A proline, set between an arginine and a leucine in one helix, was the most distinctive residue of the binding site. Around it lay a patch rich in leucines and bordered by charged side chains. The target was a DNA-binding transcriptional regulator from Pseudomonadota with an XRE-family helix-turn-helix domain, and the binder was an 82-residue minibinder that met it with two helices.

Target sequence: MKPRTLTADERETALMALLRQLIQGNLTEGQLLRTLRREVLSLSQGDYADLVGISRRTLSDIERDTGNASLATMNRVFRPLGLRVGVLPRQPALLGRLLAEDGKQIEPTKKGN

Starting binder: SDPNETPQQKKERKAKVARVILSFQESQLPKNLKKIAAVEALLAKDPNHKANQRRHARLLQQRKDIKEVMAHLKAKIAGIFA

Computed backbone of the complex, before any changes:
Amino acid sequence: MKPRTLTADERETALMALLRQLIQGNLTEGQLLRTLRREVLSLSQGDYADLVGISRRTLSDIERDTGNASLATMNRVFRPLGLRVGVLPRQPALLGRLLAEDGKQIEPTKKGN
Amino acid sequence: SDPNETPQQKKERKAKVARVILSFQESQLPKNLKKIAAVEALLAKDPNHKANQRRHARLLQQRKDIKEVMAHLKAKIAGIFA
Repeated sequence: MKPRTLTADERETALMALLRQLIQGNLTEGQLLRTLRREVLSLSQGDYADLVGISRRTLSDIERDTGNASLATMNRVFRPLGLRVGVLPRQPALLGRLLAEDGKQIEPTKKGN
Repeated sequence: SDPNETPQQKKERKAKVARVILSFQESQLPKNLKKIAAVEALLAKDPNHKANQRRHARLLQQRKDIKEVMAHLKAKIAGIFA
């Protein structure tokens, strides 16, 4: 028997940790979706697929990073989570600068790394 | 579908799923509104602070996104019981 559903604060903490891993390249969009559905929301594939209006097979393909879901479909599956699919910098130095700016008040322009 | 599930039980299960996600969004809105008020107070004192201007814009977009998802989920729940 599951002990209980996560609180809203626990869900937010878990979401932020997963988004950090995605941004760092340690998690794909499919792995993010699967983990949020399973571990944070405790929802089955069938229930989540029905919620977002796609087949369970399509959701399974998306979570395994297979198939060829359109950008519109990807955004549809992430919308109930308050997320959308976007691009990330390929350059680690640029990504690091963006994340540091959000974590601090003002950061002077730095030399490239 | 569950073989022993009545039609009313199926509607309640689908609504419960939508409510899990709605509850997540509902908990985010008050936190977002508090952050907006705080950054607006900072900008009232120093309107040209660029980092706070950017933070303000980001928080306003987050408010819009939260409200849109909440509205969508509420409509979906209403449709289950229509």

All structures and effects described here were computed, and none was measured by experiment. Each variant was made from the incumbent, the best design up to that point, and its mutations were kept only if it ranked higher.

According to the model, V69I likely had no effect on binding. Valine and isoleucine at this position in the binder's second helix both rested against target R79, so the extra carbon found no new partner.

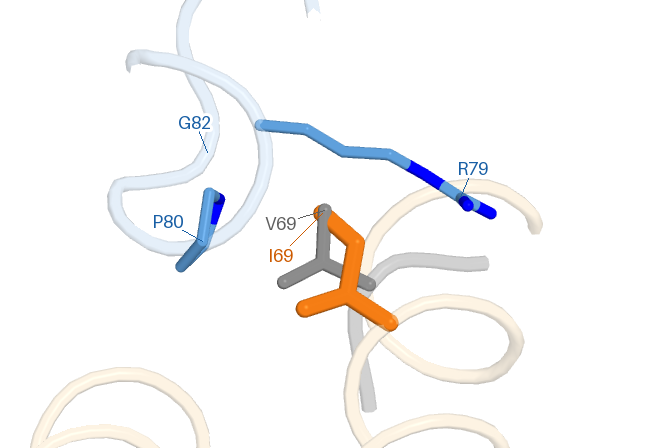
V69I beside target R79, P80 and G82, with the old side chain in gray, the new one in orange and target residues in blue. The close-ups each come from a single predicted structure, whose polar contacts are dashed; the text goes by what most predictions agree on, which may be fewer bonds.

If the binder underwent I21V and K76F, its complex was predicted to form about as readily as the incumbent's. In the first helix, the shorter V21 kept target L51 and P80 but let go of L41 and L43. In the second, F76 lay against target L51 as the lysine had.

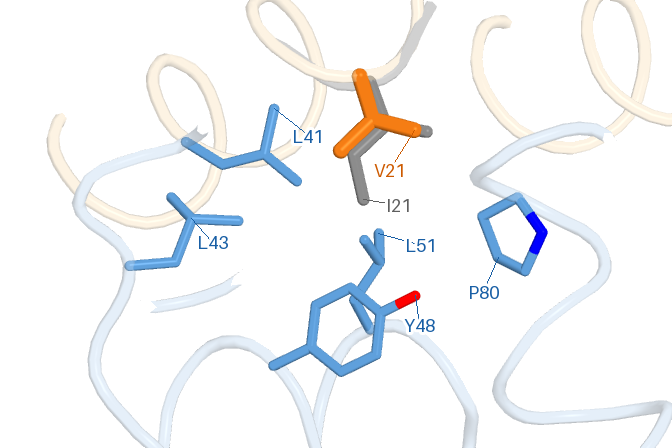
I21V among target L41, L43, Y48, L51 and P80.

Swapped into the incumbent, R13Y and V69W impaired predicted binding. Binder R13 had formed a salt bridge with target D47, and V69 had leaned on target R79. The variant could not be placed reliably, and either the lost charge or the added bulk may have been responsible.

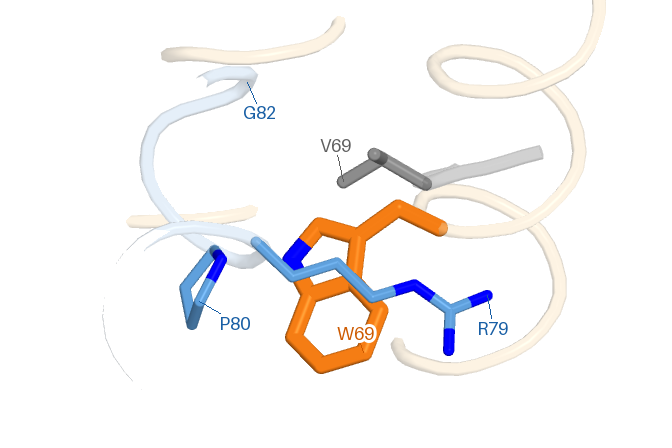
V69W beside target R79, P80 and G82.

The variant with F24R and K76Y seemed, in the model, to bind about as strongly as the incumbent, though in a different pose. Binder F24 had covered target R11 and L15, whereas the arginine hydrogen-bonded to the backbone of target P80. Y76 touched target D50 as well as L51. One arrangement had apparently been traded for another of similar worth.

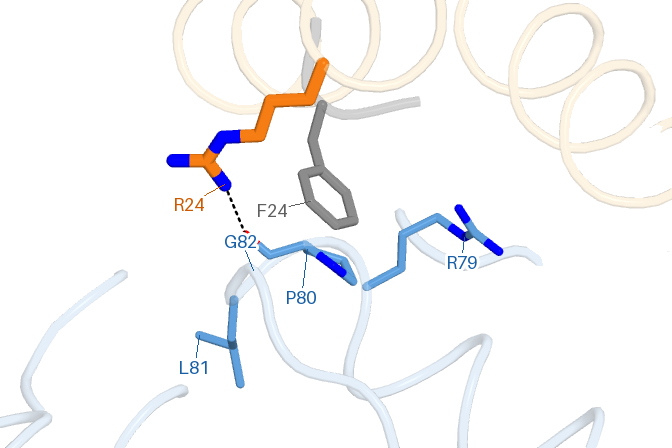
F24R near target R79, P80, L81 and G82, with the old binder laid onto the new pose.

Carrying V20D, the binder was expected to attach with much the same firmness. The valine's contact with target L41 gave way to a backbone hydrogen bond with target R11, the pose shifted, and binder V17 lost target L51. The polar gain may have offset the lost packing.

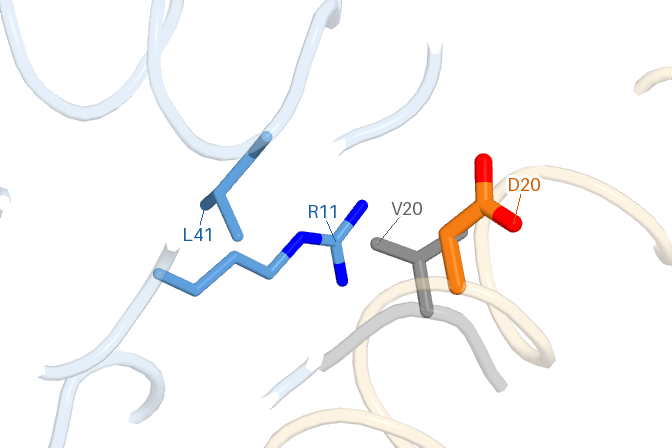
V20D with target R11 and L41.

R54K on the binder left computed binding level with the incumbent's. The arginine, in the second helix, had paired with target E101, while the lysine found no lasting partner. That salt bridge therefore appeared to contribute little.

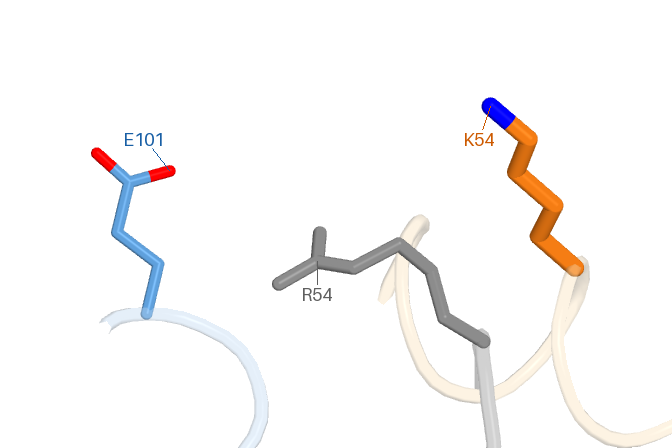
R54K with target E101.

By the model's account, R13H with Q25K probably made no difference to binding. Histidine replaced the salt bridge to target D47 with a hydrogen bond and packing, which may have compensated. Binder position 25 only grazed target P80, L81 and G82 with either side chain.

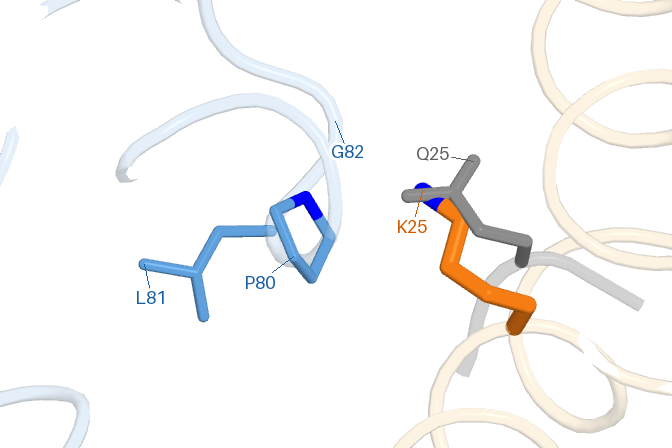
Q25K near target P80, L81 and G82.

When the binder underwent K14H and V20Y, the complex was predicted to form less readily. Binder K14 had lightly brushed target D50, and V20 had sat against target L41. Tyrosine may have been too large there, but with two mutations and no trustworthy pose, the cause remained open.

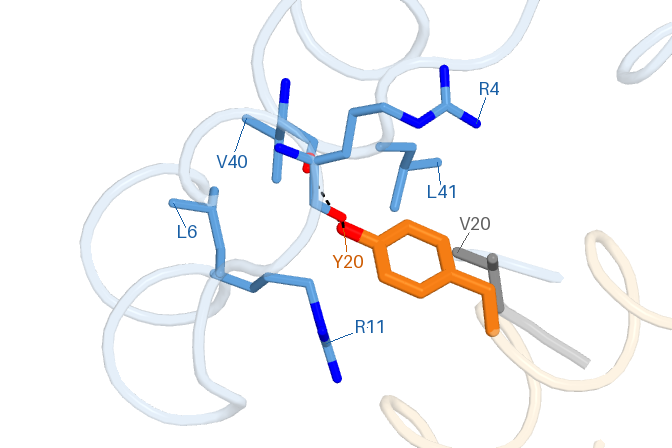
V20Y among target R4, L6, R11, V40 and L41.

Introduced into the incumbent, Q28L boosted modelled binding. The glutamine, in the first helix, had lain against target E12, and leucine kept that contact while also reaching L15. A nonpolar side chain probably suited this spot because it could shield the target leucine from water. This variant became the incumbent.

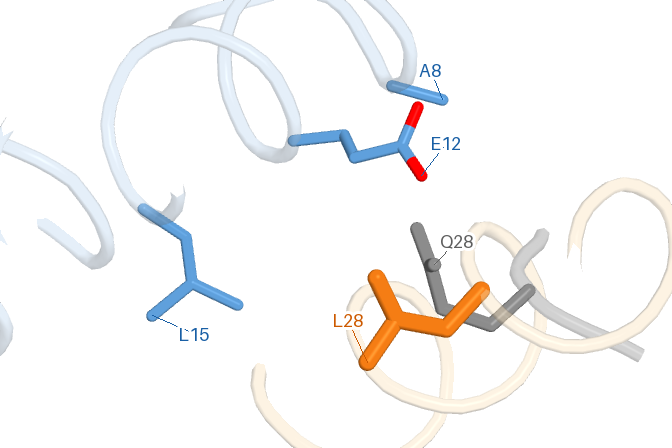
Q28L with target A8, E12 and L15.

The N52F variant appeared, by computation, to bind about as strongly as the new incumbent. The asparagine, in the second helix, had scarcely reached target I106, and phenylalanine made no persistent contact. Added hydrophobic surface seemed to offer nothing without a partner.

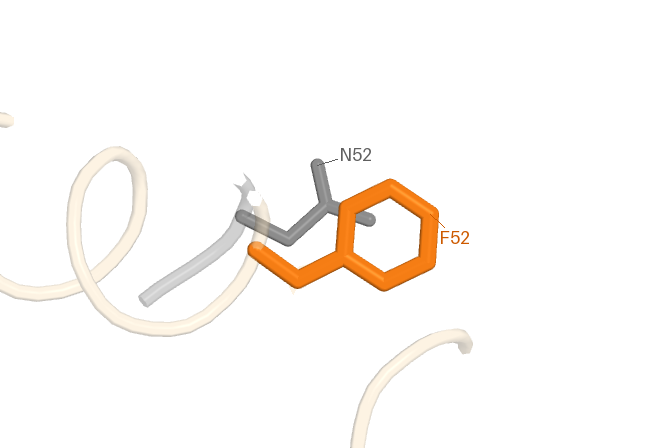
N52F, with the old binder laid onto the new pose and no target residue near enough to draw.

With V17H, the binder was predicted to attach less firmly. The valine had nestled among target L43, D47 and L51, and the variant had no dependable pose. A larger, polar ring was probably a poor match for this mostly nonpolar niche.

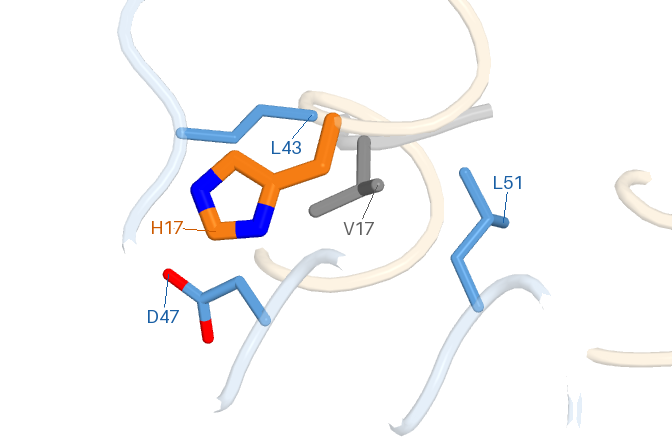
V17H among target L43, D47 and L51.

H49W on the binder kept predicted binding flat. This loop position had only skimmed target Q105, and even the much larger tryptophan gained no stable hold on the target.

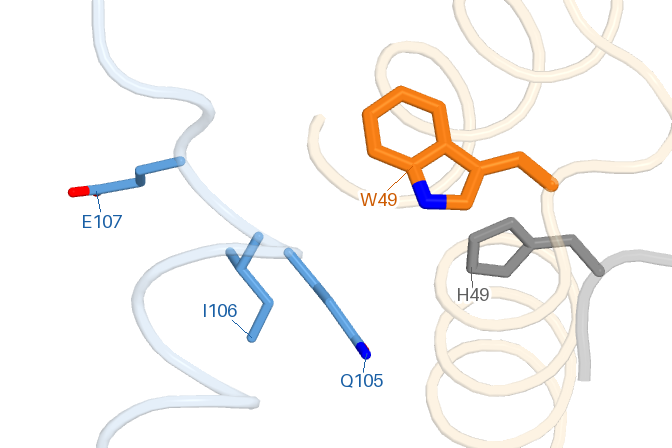
H49W near target Q105, I106 and E107.

From what the model showed, I21V alone likely enhanced binding. Isoleucine had touched target L43, Y48, L51 and P80 in the incumbent, but valine kept only the last two, and binder R13 lost a salt bridge to target D50. These losses did not explain the gain, although the smaller residue may have fitted more comfortably. The mutation joined Q28L in the incumbent.

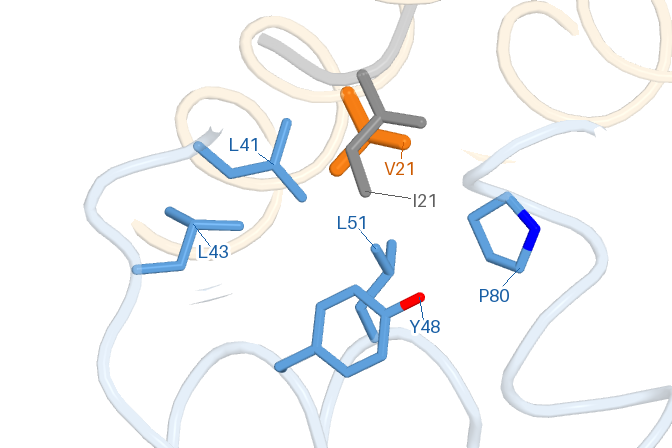
I21V surrounded by target L41, L43, Y48, L51 and P80.

If this binder then underwent K76F, its complex was expected to form less readily. Phenylalanine still lay on target L51 but could not supply the lysine's hydrogen bond to that residue's backbone. Target D50 also switched its salt bridge from binder K14 to R13, and binder A51 lost target Q105. The missing hydrogen bond was a plausible cost, and K76F may have masked the benefit of I21V when the two were paired earlier.

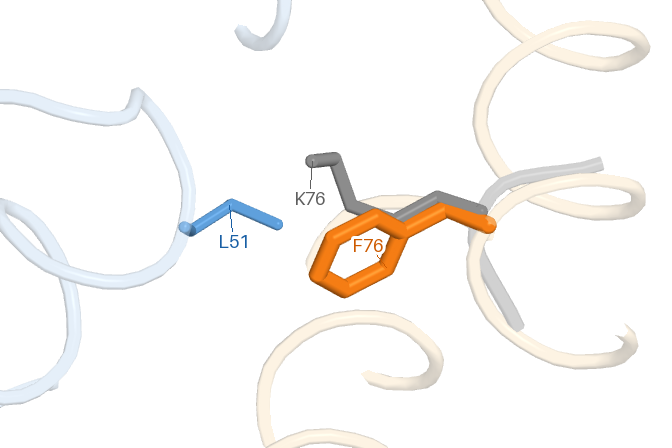
K76F beside target L51.

Placed in the incumbent, K31V and H72E strengthened predicted binding, and both were carried forward. V31 gave up the lysine's salt bridges to target D9 and E12 while staying against E12. In the second helix, E72 retained the histidine's packing with target R79 and added a salt bridge to it. Binder A51 again lost target Q105. The new charge pair was an attractive explanation, but neither mutation was tested alone.

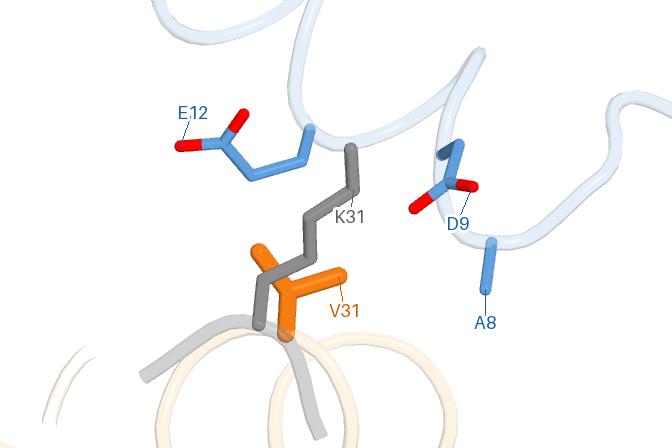
K31V with target A8, D9 and E12.

In the model, the variant with K14R and V20T seemed to bind more strongly than the incumbent, and it took over. R14 preserved the salt bridge to target D50 and also pressed against that residue. Threonine, close to valine in shape, kept target L41 and L43, while binder R55 gained a contact with target I106. The credit could not be divided between the two mutations.

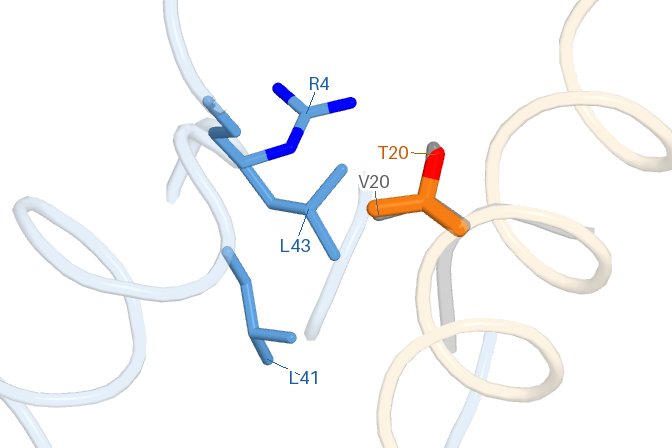
V20T with target R4, L41 and L43.

Bearing P30E, the binder was computed to attach more firmly, and the mutation was retained. Proline had made no sustained contact, whereas glutamate settled against target A8. Binder S27 gained packing and a hydrogen bond with target R11, and V31 reached target D9, although R55 lost target I106. Proline disrupts helical hydrogen bonding, so its removal may have let this stretch of the first helix sit better.

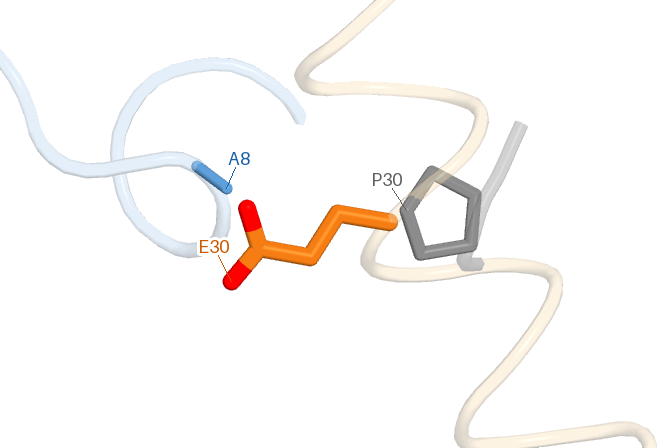
P30E beside target A8.

A51K and A82Q on the binder left modelled binding about where it stood, and neither was kept. These positions, in the second helix and the terminal loop, had no regular contact with the target before or after.

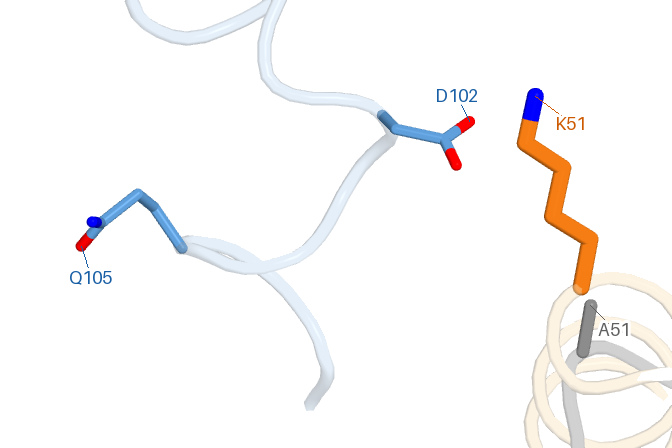
A51K near target D102 and Q105.

The best design of the series thus carried K14R, V20T, I21V, Q28L, P30E, K31V and H72E. It ranked far above the start in predicted binding, and its interface was modelled with confidence.

Final binder: SDPNETPQQKKERRAKVARTVLSFQESLLEVNLKKIAAVEALLAKDPNHKANQRRHARLLQQRKDIKEVMAELKAKIAGIFA

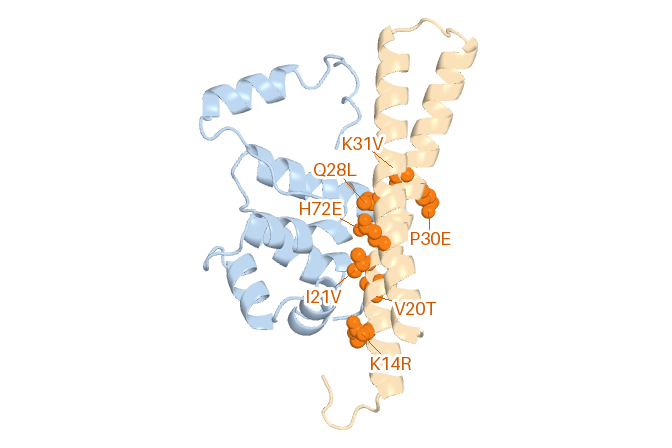
The whole final complex, with the target in pale blue, the binder in pale orange and side chains that differ from the start as orange spheres.

Against this target, the predictions favored a first helix with compact side chains facing the leucine patch: binder V17, T20 and V21 against target L41, L43, L51 and P80. Larger nonpolar residues followed, with F24 on target R11, V40, L41 and L81, and L28 on target E12 and L15. Binder E30 and V31 extended the packing over target A8, D9 and E12, and V69 in the second helix covered target R79 and P80.

The favored rim was polar. Binder R13, R14, K35 and E72 formed salt bridges with target D47, D50, E12 and R79, respectively. Binder S23 and S27 hydrogen-bonded to target R11, Q25 to the backbone of target P80 and L81, and K76 to that of target L51. The predictions argued against histidine at binder position 17, proline at 30 and phenylalanine at 76, preferred valine to isoleucine at 21, and less certainly disfavored large aromatics at 20 and 69. Mutations at the outlying positions 49, 51, 52, 54 and 82 brought no predicted benefit.